Editing a minibinder against a Clostridium DUF7668 protein

A tryptophan on one strand of the target, a DUF7668 domain-containing protein from Clostridium, marked the site covered by a 92-residue minibinder. From there the site stretched across neighbouring strands and loops to a helix.

Target sequence: MIKYELGEEMISAEKIVEKVVNSISEANYSKITEIVDNLDCLTISEIEECAEGFKSINHLERFDSYGIPCSFKPKYEYHQLKFYKWNDGKGMSCEYDLTTDGDLNDLTLMIDFYYEENMLRSVFKDLHVL

Starting binder sequence: SPGEAEVERLVELLMEILRYQDRIQNSPEGTVDRPFYQEYRRLIREFKRRLKALVDEVAGPEASLGERRQVQWNLLLRIRGRALERLRREAQ

The predicted pose of the binder on its target:
Amino acid sequence: MIKYELGEEMISAEKIVEKVVNSISEANYSKITEIVDNLDCLTISEIEECAEGFKSINHLERFDSYGIPCSFKPKYEYHQLKFYKWNDGKGMSCEYDLTTDGDLNDLTLMIDFYYEENMLRSVFKDLHVL
Amino acid sequence: SPGEAEVERLVELLMEILRYQDRIQNSPEGTVDRPFYQEYRRLIREFKRRLKALVDEVAGPEASLGERRQVQWNLLLRIRGRALERLRREAQ
């Protein structure tokens, strides 16, 4: 678990997201278990299969690291990184849209963050193409 | 054809998932009902489980990993295409 300061939940959560995105960008999937506290009903092998299979089918060399500017500019409000606070106040869900060379891949990283006193517990939920 | 009934079940399940996703993405102030979001996640897991089973059936026991990946991708594109088309018709 990672400490967070009151009112800085999203800043602390973003650091976890950055590390996970960078691990995927480096194709170092086993590092994910060192970054998040739990994996929800999936294994590192399944994450690797999803990411590597996606790159193979779409002829991608790699995914971008965190912070590469996204080129997608729709007419509606779009955020590559999204936080959805739960109405029970116990945590939030996070979605991050992966890119290659700034272009969206239609592949989304999903991580949940639970507030446990002054700590965030992170759970890798999915890497999906829906 | 073999597996068509399961394809149709997956189309319907994906339509439901996409309805949940639309509600979540349009949530006011970025706040979501947690049980609603958890149901969205449960539906995604069920879809993936059923898709995997369908891929196993369609590809067969002798399929290579590459062949299974291609089968999964082709099925996903077909299911997603039908789901989006039907949702578009419902919005008319």

All structures and binding outcomes here were predicted computationally, and none was measured in an assay.

That tryptophan, target W86, lay against the loop joining the binder's first two helices and against the start of helix 2. The rest of helix 2 crossed the target's strands, while helix 3 met the target helix. Each variant was made from, and compared with, the best design up to that point, called the parent sequence.

1. The V32H variant was predicted to bind far less tightly than the parent sequence and was discarded. In the binder's loop, V32 had rested against target Y84 and W86 while its backbone hydrogen-bonded to those of K85 and N87. With histidine, no reliable complex emerged. A larger, more polar ring may have been incompatible with this close backbone pairing.

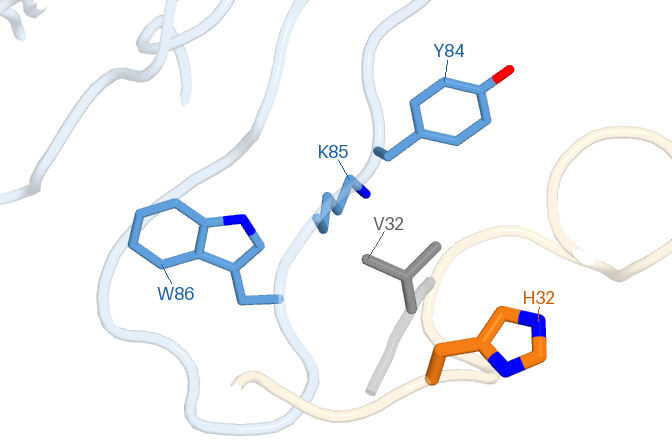
V32H laid onto the parent's pose, with the old side chain gray, the new one orange, and target Y84, K85 and W86 blue. Throughout, dashed lines are the polar contacts of just the one model drawn; the text goes by what most predictions agree on, which may be fewer bonds.

2. Q72G probably left the binder holding the target more tightly, according to the prediction, and the edit was carried forward. Neither glutamine nor glycine at this helix 3 position made a lasting contact with the target. The contacts did not explain the gain, and glycine is usually unfavorable within a helix.

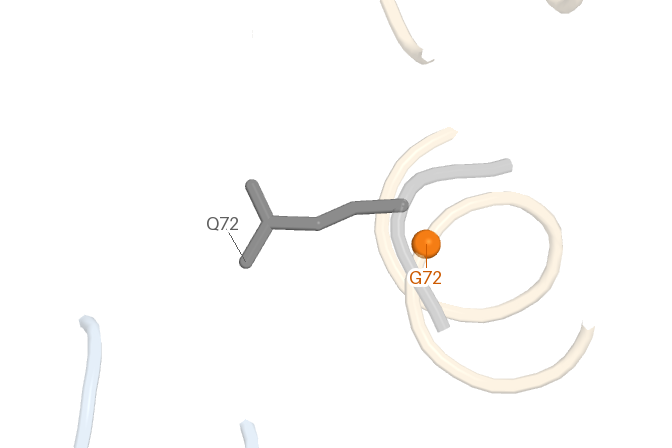
Q72G, with no target residue near enough to be drawn.

3. The I44K variant looked like a much worse binder in the model and was dropped. I44, on helix 2, had lain against target H128 and L130, whereas lysine touched M110 and H128. Binder Y40 also lost its contact with M110, and binder R69 its salt bridge to target E49. A charge was probably costly in this largely nonpolar patch.

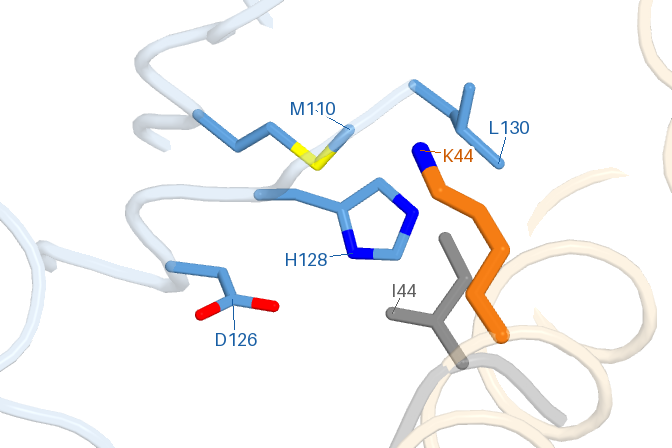
I44K beside target M110, D126, H128 and L130.

4. After I24V, the computed affinity was about the same, and the parent sequence stood. Both side chains at this helix 1 position touched target Y84. Valine is one carbon smaller but similarly branched and nonpolar, which apparently sufficed against the aromatic ring.

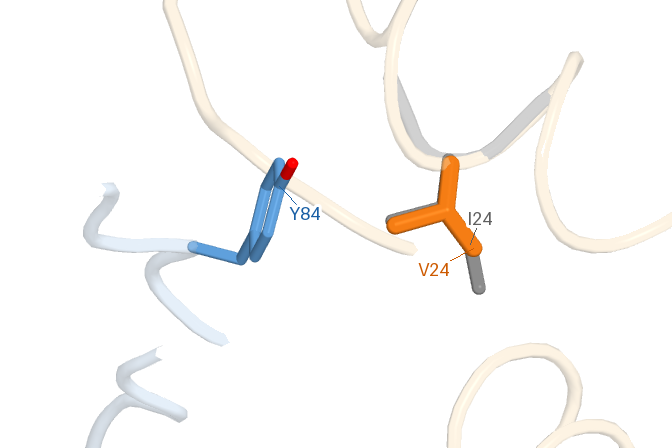
I24V beside target Y84.

5. For D33T, the predicted affinity marked a steep decline from the parent sequence, and the edit was rejected. D33, in the binder's loop, had hydrogen-bonded to target N87. The threonine variant could not be placed on the target with confidence. Its neutral, branched side chain may have been unable to reproduce that bond or the loop shape around it.

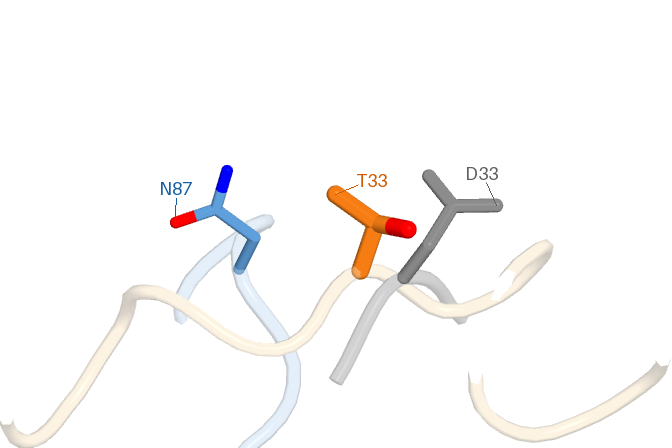
D33T beside target N87.

6. The R69T variant looked like a step backward in predicted binding and was not kept. From helix 3, R69 had formed a salt bridge with target E49 and lain along G53 and I57. Threonine retained only G53, presumably lacking both the reach and the charge. A new contact between binder W73 and target V129 did not make up the loss.

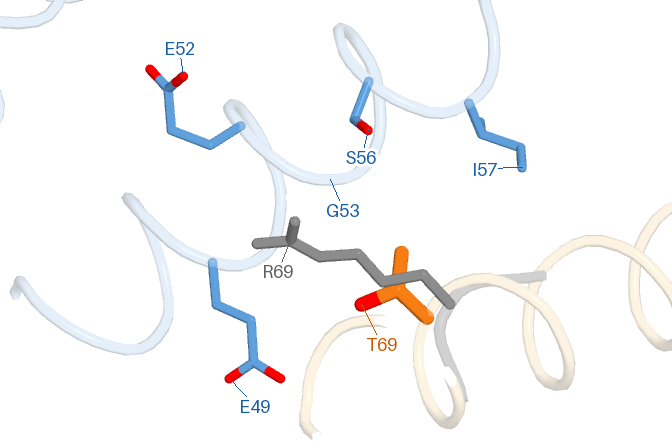
R69T with target E49, E52, G53, S56 and I57.

7. The R34I variant was expected to bind much more weakly than the parent sequence and was set aside. At the start of helix 2, R34 had leaned on target W86 and D88, formed a salt bridge with D88, and made a backbone hydrogen bond to N87. Isoleucine gave no dependable binding arrangement, suggesting that nonpolar bulk could not replace a long, charged side chain.

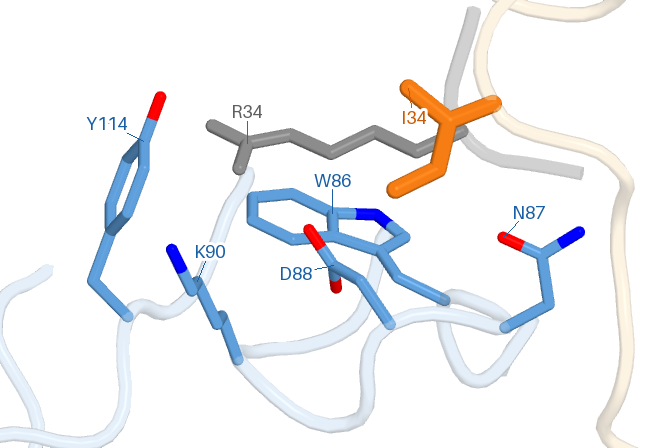
R34I with target W86, N87, D88, K90 and Y114.

8. L65Y probably left the binder far weaker, by the prediction, so leucine stayed. L65, on helix 3, had only grazed target E49. Tyrosine made fuller contact with it, but the salt bridge from binder R69 to E49 disappeared, perhaps displaced by the ring. Binder R45 was no longer near the like charge of target K125, yet this did not rescue the variant.

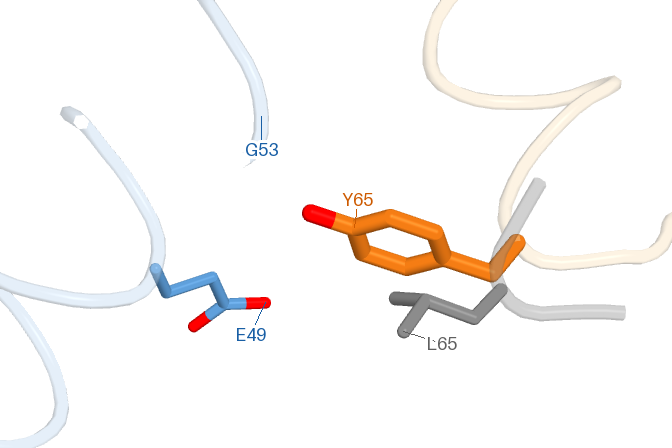
L65Y beside target E49 and G53.

9. The R80E variant looked like a far poorer binder in the model and was discarded. R80, on helix 3, had formed a salt bridge with target D106. With glutamate, the binder's placement became uncertain. The likely cause was the charge reversal, which would set one carboxylate against another.

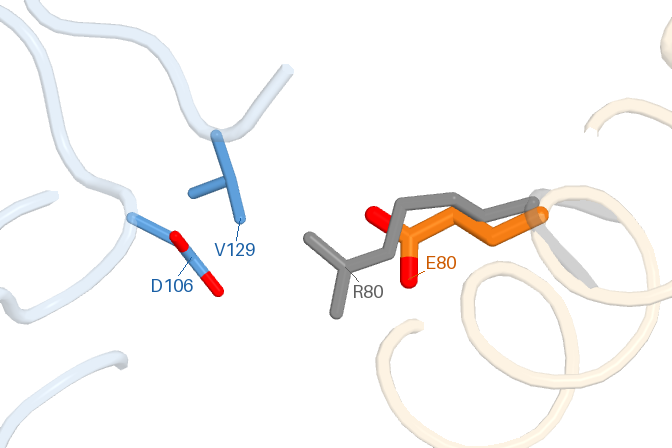
R80E laid onto the parent's pose, with target D106 and V129.

10. After Y40Q, the predicted affinity was lower, and tyrosine was retained. Y40, on helix 2, had rested on target M110, whereas glutamine found no consistent partner. Binder R34 also lost its backbone hydrogen bond to target N87, although binder R45 gained a salt bridge to target D40 and binder W73 a contact with target V129. An aromatic face probably suited the methionine better than a polar amide did.

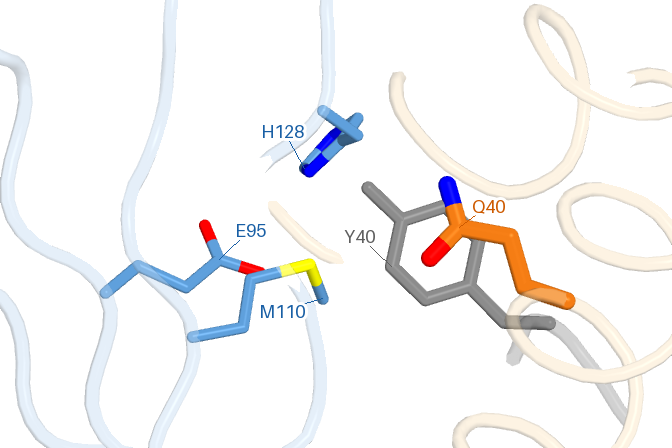
Y40Q with target E95, M110 and H128.

11. For D33G, the computed affinity fell far below that of the parent sequence, and the edit was dropped. Glycine removed the loop side chain that had hydrogen-bonded to target N87, and no trustworthy complex resulted. Since branched threonine had also failed, loss of the aspartate seemed a better explanation than added flexibility alone.

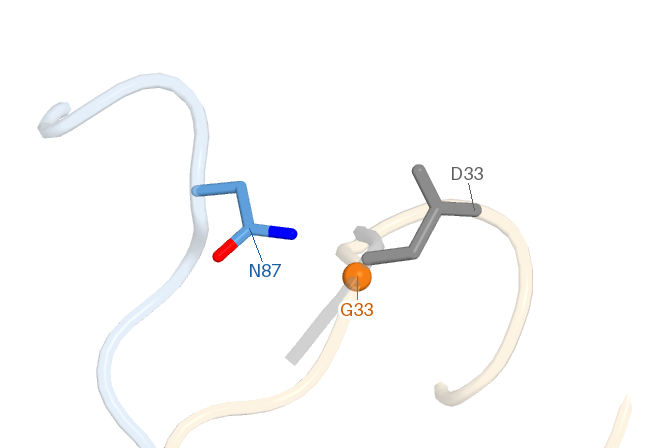
D33G beside target N87.

12. V32H, now made alongside Q72G, again looked like a large predicted setback and was rejected. Valine had still been seated against target Y84 and W86, its backbone paired with K85 and N87, while histidine again left the binding mode unresolved. The gain in helix 3 evidently did not offset this change in the loop.

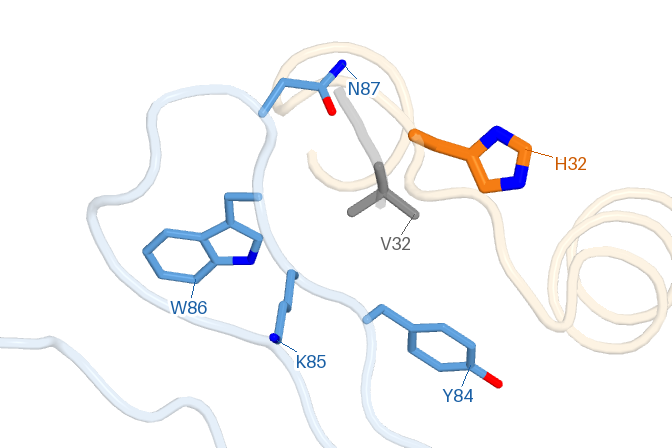
V32H with target Y84, K85, W86 and N87.

13. The R34Q variant was predicted to bind far less tightly and was not kept. Glutamine can donate hydrogen bonds, but it is shorter than arginine and neutral, and the variant had no reliable position on the target. With polar and nonpolar replacements both failing, this helix 2 position appeared to need the charge pairing with target D88, the reach along W86, or both.

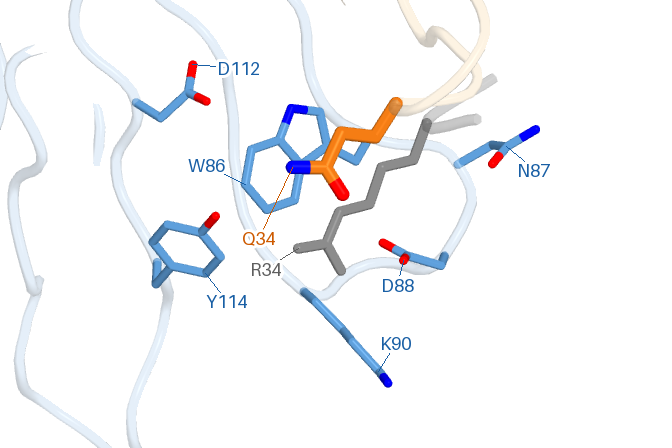
R34Q with target W86, N87, D88, K90, D112 and Y114.

14. L18F probably tightened binding, as modelled, and joined Q72G in the parent sequence. L18, on helix 1, had made no steady contact, while the larger phenylalanine just brushed target L130. Binder R45 also gained a salt bridge to target D40. The ring may have filled space near the target's terminal leucine, though so light a contact explained the gain only in part.

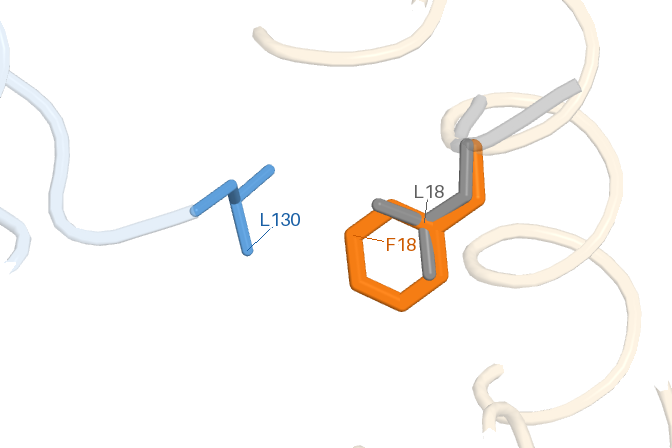
L18F beside target L130.

15. The F47P variant looked like a much worse binder in the prediction and was discarded. F47, within helix 2, had pressed against target L130, and the proline variant yielded no convincing complex. Proline removes both the aromatic ring and a backbone hydrogen-bond donor, so lost packing, a distorted helix or both could have been responsible.

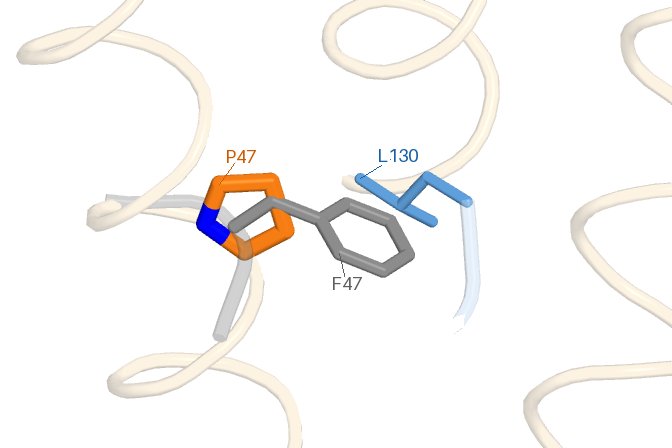
F47P laid onto the parent's pose, with target L130.

16. After V32Y, the expected affinity was far lower, and valine stayed. Tyrosine offered an aromatic partner for target Y84 and W86, yet the binder could no longer be placed reliably. Together with histidine, it suggested that a ring was too bulky here for the loop to keep its backbone bonds to target K85 and N87.

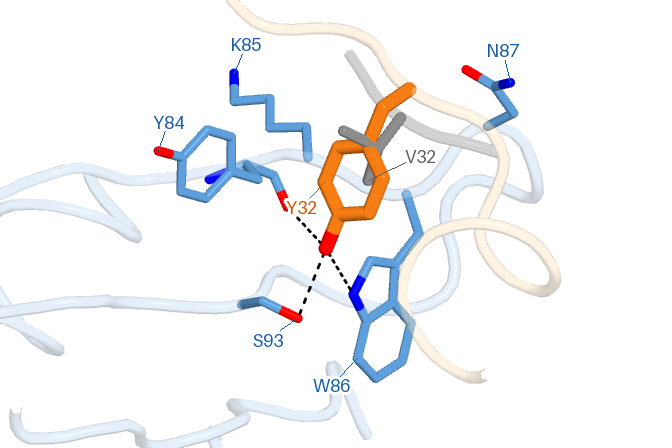
V32Y with target Y84, K85, W86, N87 and S93.

17. For D33T, repeated with L18F present, the prediction was again a sharp decline, and the parent sequence stood. Replacing the loop aspartate that bonded to target N87 once more left the complex in doubt. The preference for aspartate thus held in both backgrounds.

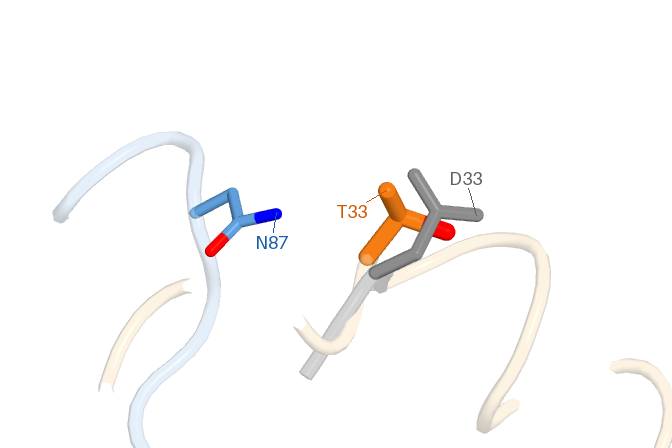
D33T beside target N87.

18. The R41Q variant looked like a large improvement in predicted binding and became the parent sequence. On helix 2, R41 had formed a salt bridge with target D112 but also lain against the positively charged K125. Glutamine hydrogen-bonded to D112 and still touched K125, probably keeping the useful contacts while removing a repulsion. Binder Y37 also gained a contact with target Y84.

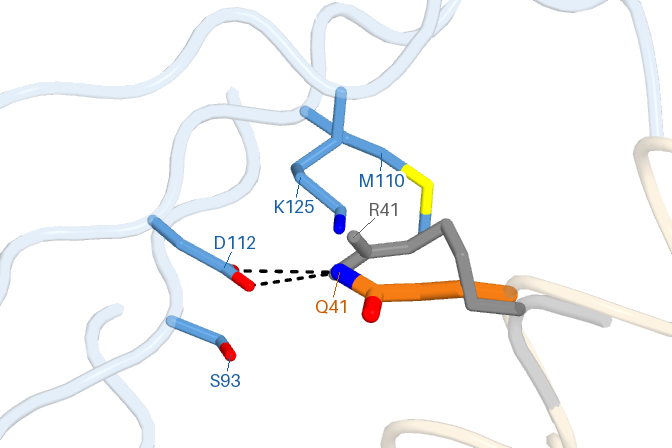
R41Q with target S93, M110, D112 and K125.

19. T31V probably left binding about as tight as before, by the prediction, and was not adopted. In the binder's loop, threonine and the similarly shaped valine both rested against target N87, so the hydroxyl seemed dispensable. Binder R34 lost its packing against target D88 but kept the salt bridge.

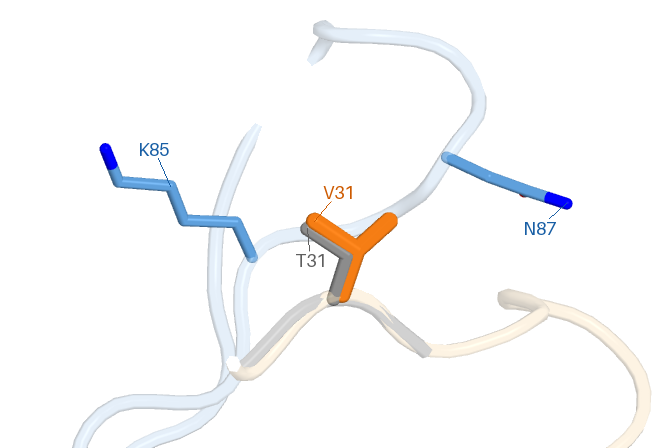
T31V beside target K85 and N87.

The best design overall was variant 18, which carried L18F, R41Q and Q72G. It was predicted to bind far better than the starting binder, and its interface was modelled with confidence.

Final binder sequence: SPGEAEVERLVELLMEIFRYQDRIQNSPEGTVDRPFYQEYQRLIREFKRRLKALVDEVAGPEASLGERRQVGWNLLLRIRGRALERLRREAQ

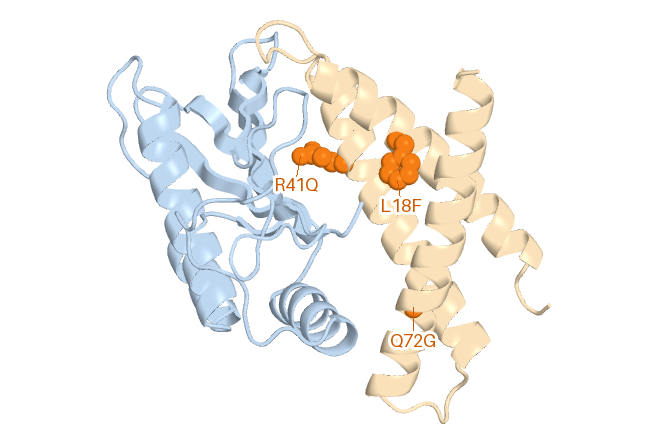
The whole final complex, with the target pale blue, the binder pale orange, and the side chains that differ from the start as orange spheres.

The predictions favored a binder whose loop paired with the target backbone at K85 and N87, through binder G30 and V32. Around this pairing they preferred a compact valine at 32 against target Y84 and W86, an aspartate at 33 for N87, and an arginine at 34 for W86 and D88. Binder positions 24 and 31 both tolerated valine.

Along helix 2, they favored aromatic or nonpolar side chains at 40, 44 and 47, near target M110, H128 and L130, with phenylalanine at 18 on helix 1. At binder position 41, which faced both target D112 and K125, a neutral amide outperformed arginine. On helix 3, arginines at 69 and 80 suited target E49 and D106, and glycine was preferred at 72 for no evident reason.

The edits to avoid, by these predictions, were rings at binder position 32, tyrosine at 65, a positive charge at 44, proline at 47, loss of the ring at 40, and removal of the side chains that paired with target N87, D88, E49 and D106.